Designing a minibinder for a bAvd-like domain-containing protein

The target is a bAvd-like domain-containing protein from the Parcubacteria group: MQKIKSVYIFWYSIYHLVPKTHRYTLALKIDTLFIELIEMSASASFVQKHDKIPYLRTAIRKLDTLKILLMVLWETRSIDTKKYELLSTPLDEIGKMLGGWLGQTEKASEISSRSRE

The starting binder: SDEEDARAHLRRLRRSYRRFEAMFNAAMARYAEVRREIEELEEEIESEEDEEELEEKEEELEELREGLEGIEDFMEMFEEIMEELERRIRALQ

In silico complex, binder last:
């Protein structure tokens, strides 16, 4: 999860470069989604087993939305390709990790439920 | 104007700082809860005579300890983010 911190700090360093047309609307939504992604990932760490699942699913949904909105910023030329790639690459890696974490959590919950009830 | 943009940016930095501060405080509270759960479970393990129950409790204890490590990692992350935001806030004042 240290990648989340690094990508968020980088996003905040370039936020002011987004044109005013999008800065207070689309970029603000992106910033909110970054913080919510961090919050849901932390919440998943704070609870156990089956209780992680709704937090992990929410984190993945927020990440997917975040990636789409960043792509829109790039397509509208509000950020250049280099900045877009510096954001999207670590976010793709985070997505793989969250997906793996969810899958492992679901598998463990199903096995436990079937075995002991 | 440039001054209005700078003030808006400073307000966003301060708002973000407060949000991470709130997340840090929630993590601290959760840390204390898990610590208490660990202590209670350790006492139960000390007096448990049934081997199956003991094994189940030892597994639960290991999971709680791993959970505690996760909470610590996020607390450190929130502190590092807050330090970076504070540096940026000072640079704009």
């Amino acid at each position: 999860m240290q990648k989340i911190k690094s990508v968020y700090i980088f996003w905040y360093s370039i936020y002011h470069l987004v044109p005013k047309t999008h800065r207070y609307t689309l970029a603000l939504k992106i910033d909110t989604l970054f913080i919510e992604l961090i919050e849901m990932s932390a919440s998943a760490s704070f609870v156990q087993k089956h209780d992680k699942i709704p937090y992990l699913r929410t984190a993945i949904r927020k990440l997917d939305t975040l990636k789409i909105l960043l792509m829109v910023l790039w397509e509208t030329r509000s950020i250049d390709t280099k900045k877009y790639e510096l954001l999207s690459t670590p976010l793709d890696e985070i997505g793989k990790m969250l997906g793996g974490w969810l899958g492992q959590t679901e598998k463990a919950s199903e096995i436990s439920s079937r075995s002991r009830e | 104007s440039d001054e209005e943009d700078a003030r808006a940016h400073l307000r966003r930095l301060r708002r973000s700082y407060r949000r991470f501060e709130a997340m840090f405080n929630a993590a601290m509270a959760r840390y204390a809860e898990v610590r208490r759960e660990i202590e209670e479970l350790e006492e139960e393990i000390e007096s448990e005579e049934d081997e199956e129950e003991l094994e189940e409790k030892e597994e639960e204890l290991e999971e709680l300890r791993e959970g505690l490590e996760g909470i610590e990692d996020f607390m450190e992350m929130f502190e590092e983010i807050m330090e970076e935001l504070e540096r940026r806030i000072r640079a704009l004042q």

Nothing here is measured; every structure and outcome is a computer model's prediction.

1. What happens when the binder takes Leu64Asn and Ile81Phe together? Leu64 only grazes target Gln48, while Ile81 rests against target Lys5, Tyr8 and Ile9. By the model, the variant is far less likely to bind than the start. Asn64 hydrogen-bonds to Gln48 and Phe81 adds target Ile38, but binder Asp5 and His9 lose contacts. The larger ring may shift the binder, though neither mutation is tested alone.

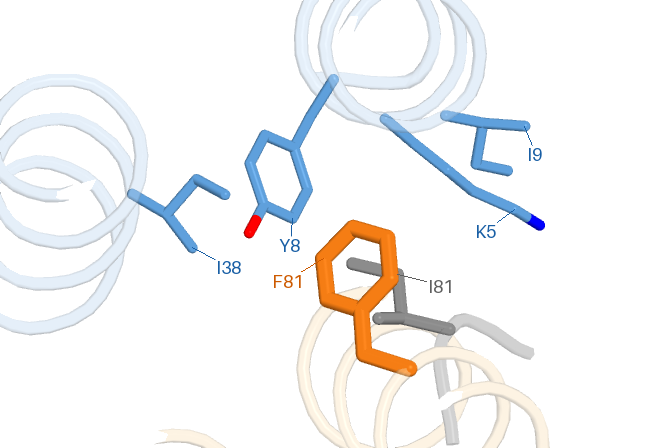
Ile81Phe, with the old side chain in gray, the new one in orange, and target Lys5, Tyr8, Ile9 and Ile38 in blue. Only one of the repeated predictions is pictured each time, with dashes for its possible hydrogen bonds; the text goes by what most predictions agree on, which may be fewer bonds.

2. How does Arg30Phe fare? Arg30, in the binder's first helix, lies against target Phe46 and hydrogen-bonds to its backbone. The model makes binding less likely. Phe30 still meets Phe46 but cannot donate that hydrogen bond, which probably helps position the helix. Binder His9, Leu13 and Met77 also lose contacts.

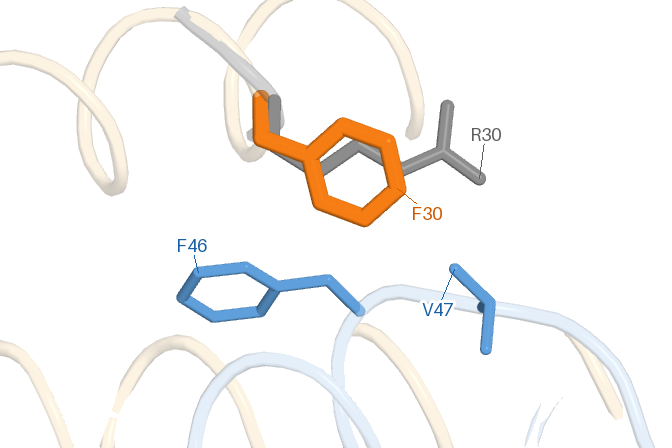
Arg30Phe beside target Phe46 and Val47.

3. What do Phe20Gln and Met23Arg do to the first helix? Phe20 sits among target Tyr8, Ile35 and Ile38, and Met23 touches target Glu39. This design is far less likely to bind, by the model, which cannot place it reliably. Polar glutamine plausibly suits that hydrophobic patch poorly, but the arginine may share the blame.

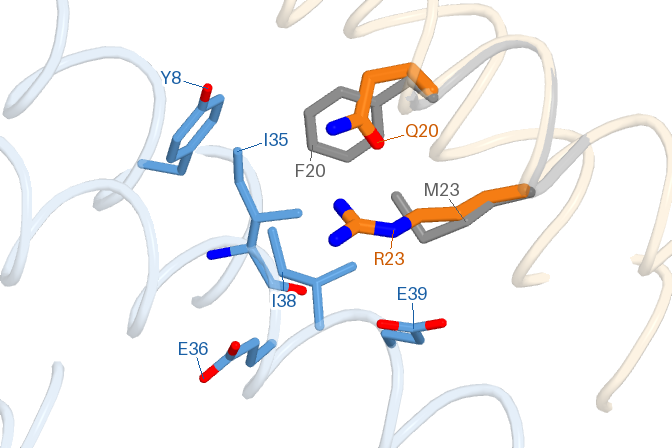
Phe20Gln and Met23Arg laid onto the earlier design's pose, near target Tyr8, Ile35, Ile38 and Glu39.

4. What follows from Leu13Glu with Arg30His? Leu13 lies against target Tyr12, and Arg30 holds target Phe46 by packing and a backbone hydrogen bond. Predicted binding becomes far less likely. Glu13 touches and hydrogen-bonds to Tyr12, while His30 keeps only the packing. Binder Arg12 gains a salt bridge to target Asp31, but binder Asp5 and His9 lose contacts. Both a charge beside the tyrosine ring and the missing bond to Phe46 could be costly.

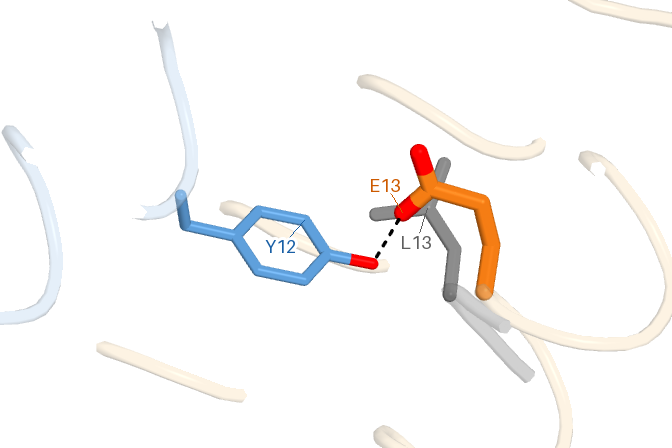
Leu13Glu next to target Tyr12.

5. How does the second helix respond to Ile81Pro? Ile81 contacts target Lys5, Tyr8 and Ile9. The model rates the variant far less likely to bind and finds no dependable arrangement for the complex. Proline lacks the backbone hydrogen that a helix needs, so it probably distorts this stretch of the interface.

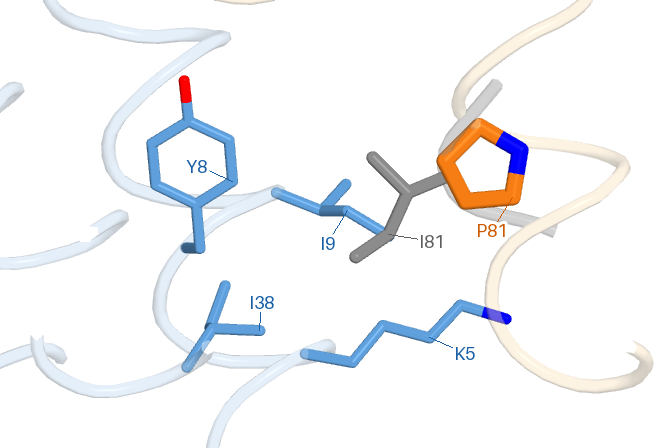
Ile81Pro with target Lys5, Tyr8, Ile9 and Ile38.

6. What does Leu64Phe bring? Leu64, in the second helix, just brushes target Gln48. By the model, binding is about as likely as before, and the start remains the running best. Phe64 leans on Gln48, but a ring against this flexible polar side chain seems to add little.

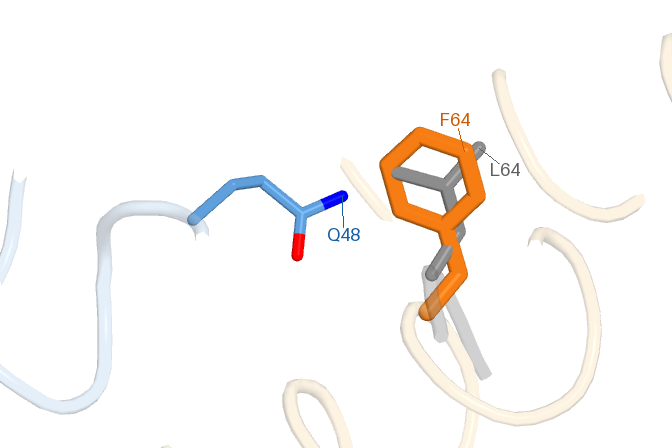
Leu64Phe beside target Gln48.

7. What comes of pairing Met23Tyr with Phe74Ile? Met23 touches target Glu39, while Phe74, in the second helix, covers target Met1, Ser41, Ala42 and Ser45. The pair is far less likely to bind in the model, and its placement is uncertain. Branched isoleucine may cover those mostly small residues less well than a flat ring, or the tyrosine may crowd the interface.

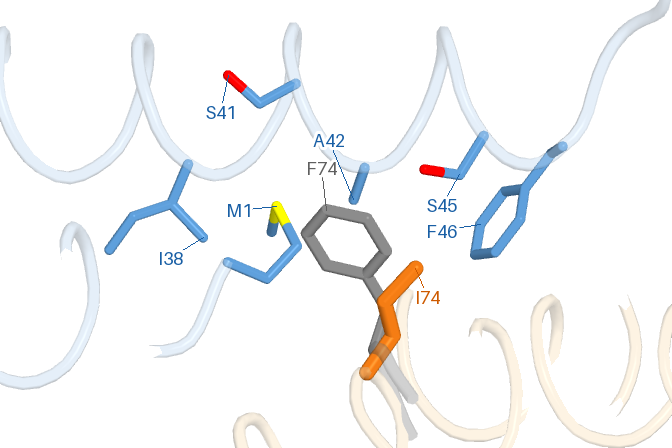
Phe74Ile among target Met1, Ser41, Ala42 and Ser45.

8. What is the effect of Met77Ile? Met77, in the second helix, lies against target Met1 and Lys5. This variant is more likely to bind, by the model, and becomes the running best. Ile77 keeps both contacts and adds target Gln2, while binder Arg12 loses its hydrogen bond to target Tyr15. A stiffer hydrophobic side chain may fit the start of the target chain more snugly.

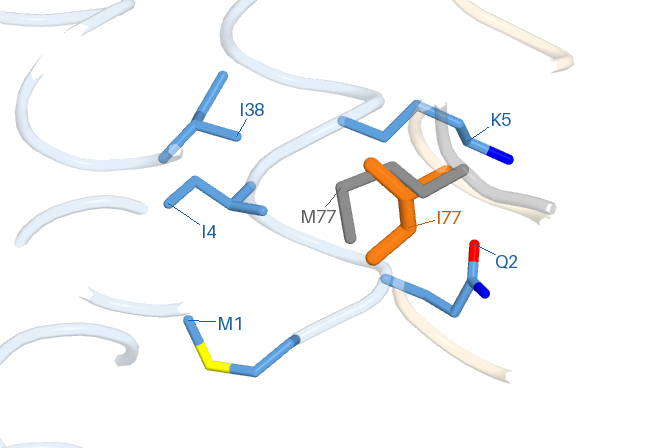
Met77Ile near target Met1, Gln2 and Lys5.

9. With Ile77 in place, how does Phe74Pro fare? Phe74 spans target Met1, Ser41, Ala42 and Ser45. The model finds it less likely to bind than the running best. Pro74 keeps Ala42 and Ser45 and meets target Phe46, but gives up Met1 and Ser41. Shorter reach and strain on the helix are both plausible causes.

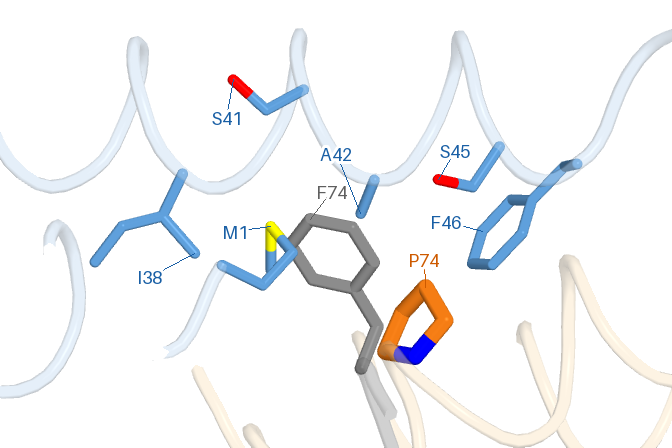
Phe74Pro with target Met1, Ser41, Ala42, Ser45 and Phe46.

10. What happens with Arg19Gln and Glu80Lys? Arg19 touches target Ile35 and forms a salt bridge with target Glu39, and Glu80 forms one with target Lys5. Binding is predicted to be less likely. Gln19 still touches Ile35 and Lys80 still touches Lys5, but both bridges are gone. Placing two positive charges together may add to the cost, though the trial cannot separate the mutations.

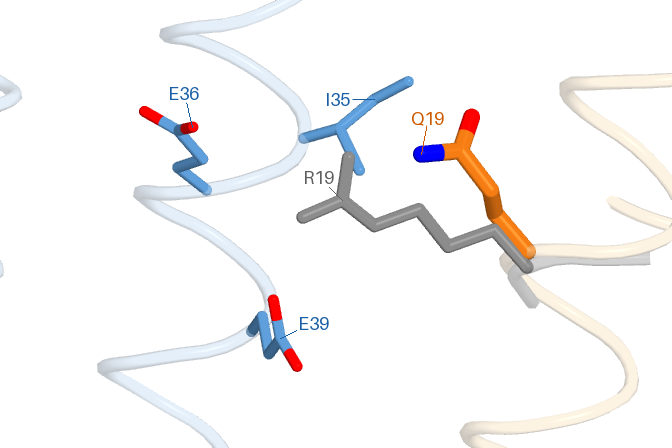
Arg19Gln beside target Ile35, Glu36 and Glu39.

11. How do Ala27Tyr and Phe74Leu work together? Ala27 sits against target Phe46, and Phe74 covers target Met1, Ser41, Ala42 and Ser45. The result is far less likely to bind, according to the model, and yields no trustworthy complex. Tyrosine may be too large for the alanine's space, and leucine may be a poor stand-in for the ring.

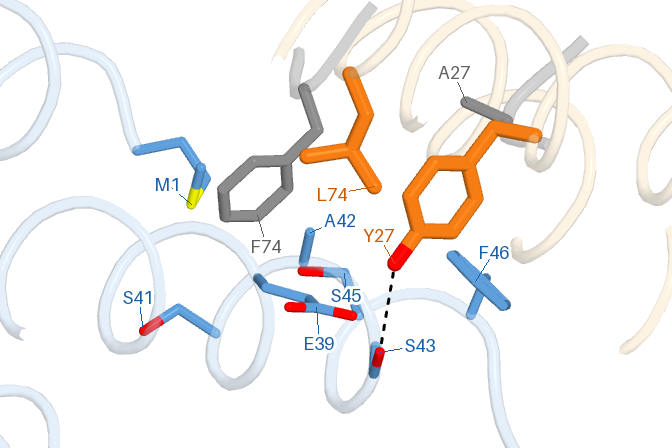
Ala27Tyr and Phe74Leu near target Met1, Ala42, Ser45 and Phe46.

12. What about Asp5Trp with Phe74Tyr? Asp5, early in the first helix, forms a salt bridge with target Lys20 and a hydrogen bond with target Tyr24. Phe74 covers the patch around target Ala42. By the model, the design is less likely to bind. Trp5 spreads over target Tyr15, His16, Arg23 and Tyr24, Tyr74 adds target Phe46, and binder Asp2 takes over the bridge to Lys20. These added contacts do not explain the decline.

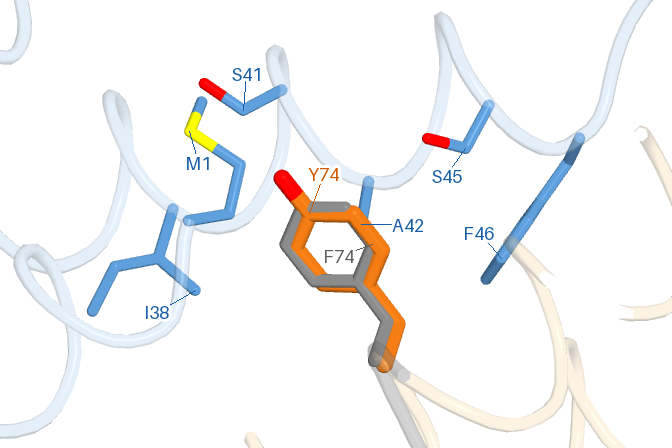
Phe74Tyr among target Met1, Ser41, Ala42, Ser45 and Phe46.

13. What do Gly67Ile and Glu79Arg do in the second helix? Gly67 scarcely reaches target Ser45, and Glu79 has no lasting contact with the target. The model judges this design more likely to bind, and both mutations join the running best. Ile67 nestles against target Phe46, Val47 and Gln48, while Arg79 also lacks a steady partner. Binder Glu63 gains Gln48 and binder Phe74 gains Phe46, although the salt bridges to target Glu39 and Lys49 and the contact with target Gln2 disappear. Isoleucine plausibly fills a gap and steadies the helix, but a contribution from Arg79 cannot be excluded.

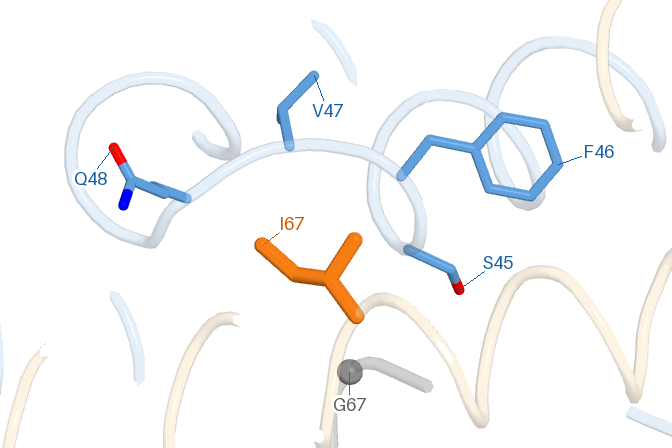
Gly67Ile beside target Ser45, Phe46, Val47 and Gln48.

14. Does Glu60Tyr change the picture? Glu60, in the second helix, makes only glancing contact with target Gln48. The modelled likelihood of binding stays about level, so the mutation is not kept. Tyr60 touches and hydrogen-bonds to Gln48, and binder Arg19 regains its bridge to target Glu39. Such polar contacts may gain little over contact with water.

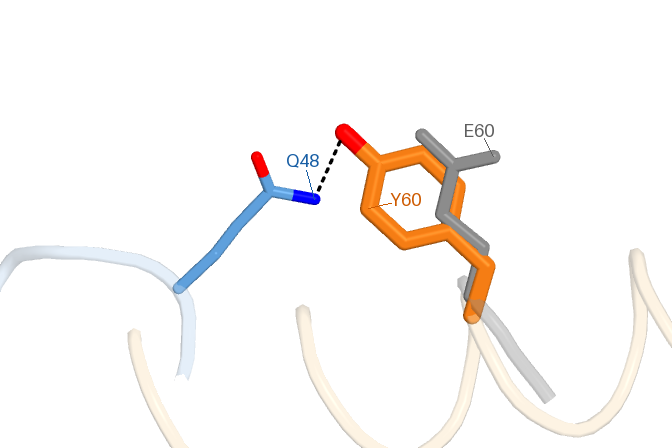
Glu60Tyr next to target Gln48.

15. How does Ser16Ile fare? Ser16, in the first helix, rests on target Tyr12. The variant is about as likely to bind as the running best, by the model, and is set aside. Ile16 touches target Ile35 instead, and the bridge from binder Arg19 to target Glu39 returns. One packing contact seems simply to replace another.

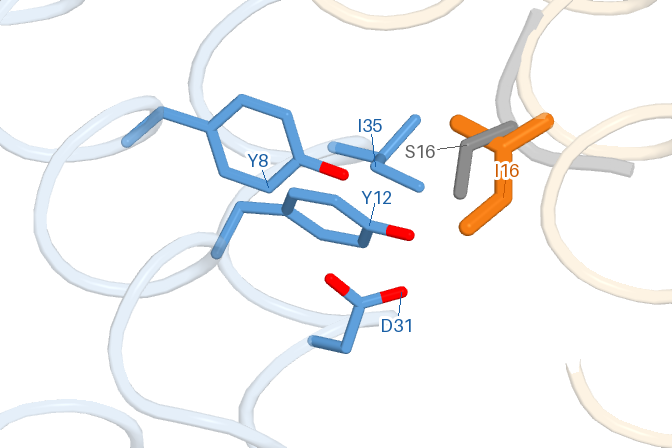
Ser16Ile with target Tyr8, Tyr12, Asp31 and Ile35.

16. What if Ser16Ile comes with Phe78Val? Ser16 touches target Tyr12, and Phe78, in the second helix, touches target Ile38. Now the model makes binding far less likely. Ile16 again meets target Ile35, but Val78 has no steady contact. Binder Phe74 loses target Ser41 and Ser45, and binder Glu80 loses its packing against target Lys5. Since Ser16Ile alone changes little, the loss points to Phe78Val; the ring probably supports its neighbors' packing as well as its own.

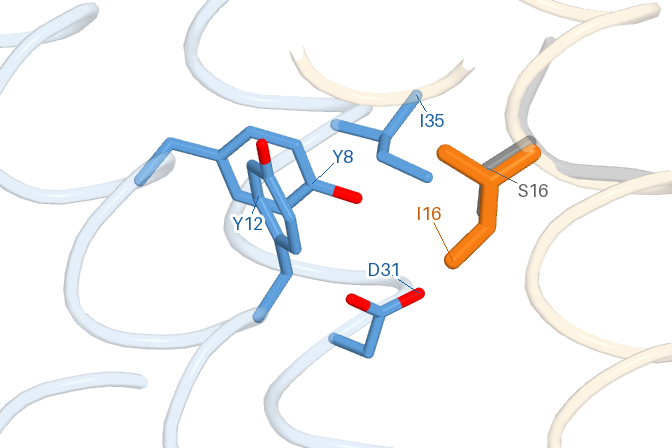
Ser16Ile near target Tyr8, Tyr12, Asp31 and Ile35.

17. What does Glu63Gly do? Glu63, in the second helix, lies against target Gln48 and hydrogen-bonds to the backbone of target Lys49. Predicted binding is about equally likely, and the running best stands. Gly63 hardly reaches Gln48 and loses the hydrogen bond, suggesting that these contacts contribute little.

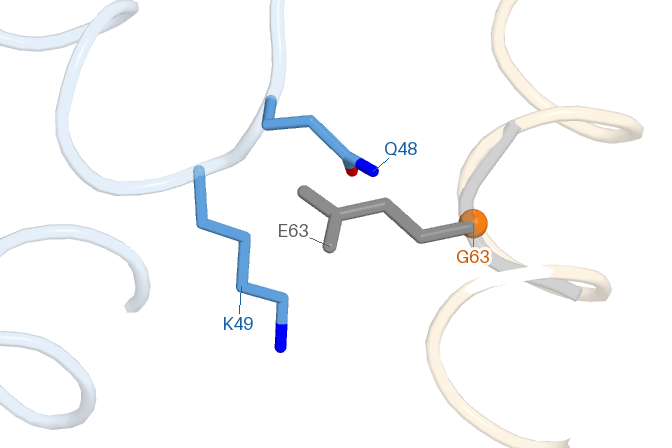
Glu63Gly beside target Gln48 and Lys49.

18. What results from Arg88Phe? Arg88, late in the second helix, touches target Ser13. The model sees binding as roughly no more or less likely, so arginine stays. Phe88 keeps that contact, while binder Arg12 and Arg19 regain polar links to target Tyr15 and Glu39. The small serine apparently accepts either neighbor.

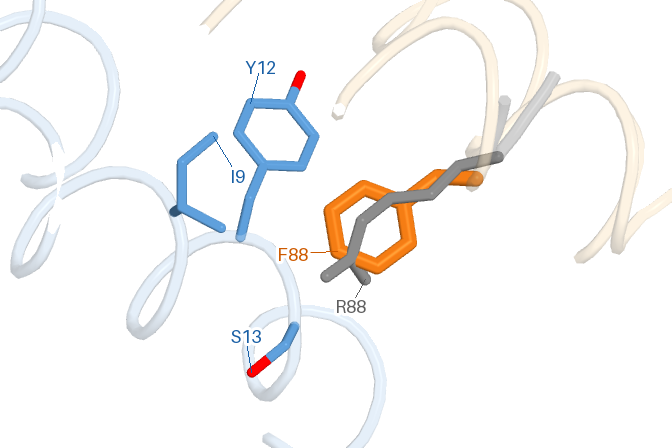
Arg88Phe with target Ile9, Tyr12 and Ser13.

19. How does the charge reversal Glu84Arg turn out? Glu84, in the second helix, rests against target Ile9. By the model, the chance of binding is much the same, and the mutation is not carried forward. Arg84 also rests on Ile9, so this contact probably depends on the side chain's carbon stem more than on its charge.

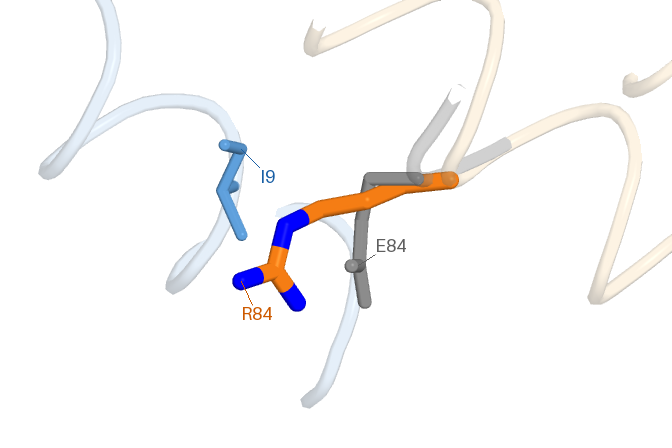
Glu84Arg next to target Ile9.

The overall best is the design from trial 13, which carries Gly67Ile, Met77Ile and Glu79Arg. By the model, it is far more likely to bind than the start, and its interface is predicted with confidence.

Its sequence: SDEEDARAHLRRLRRSYRRFEAMFNAAMARYAEVRREIEELEEEIESEEDEEELEEKEEELEELREILEGIEDFMEIFREIMEELERRIRALQ

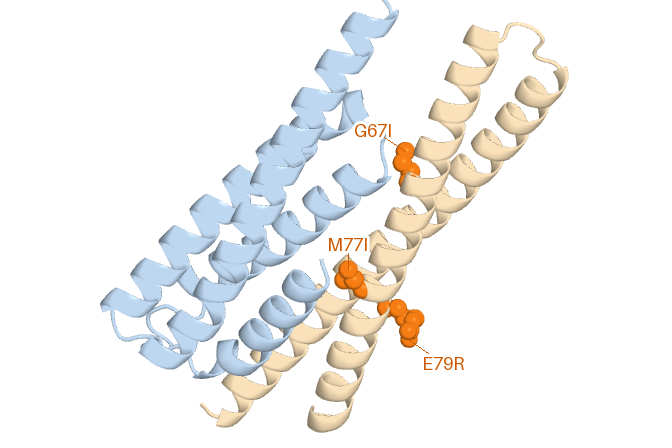
The final complex, with the target in pale blue, the binder in pale orange, and Gly67Ile, Met77Ile and Glu79Arg as orange spheres.

The predictions favor two intact binder helices with a closely fitted hydrophobic face. On the first, Phe20 meets target Tyr8, Ile35 and Ile38, Leu13 meets target Tyr12, and small Ala27 meets target Phe46. On the second, they favor phenylalanine at 74, over target Ala42 and its neighbors, and at 78, against target Ile38. They favor isoleucine at 67, by target Phe46 to Gln48, and at 77 and 81, around target Lys5. The evidence is clearest for 74, 77 and 78, while 13, 20, 27 and 67 change only in paired mutations.

Among polar contacts, the predictions favor binder Arg30 for its hydrogen bond to the backbone of target Phe46. Less certainly, they favor acidic residues at binder positions 5 and 80, facing target Lys20 and Lys5. Binder positions 16, 60, 63, 64, 84 and 88 tolerate the single mutations tried. The predictions argue against proline in the contacting helices, smaller replacements for the central rings and, more tentatively, polar or oversized side chains in the hydrophobic face. Extra contacts alone do not make predicted binding more likely.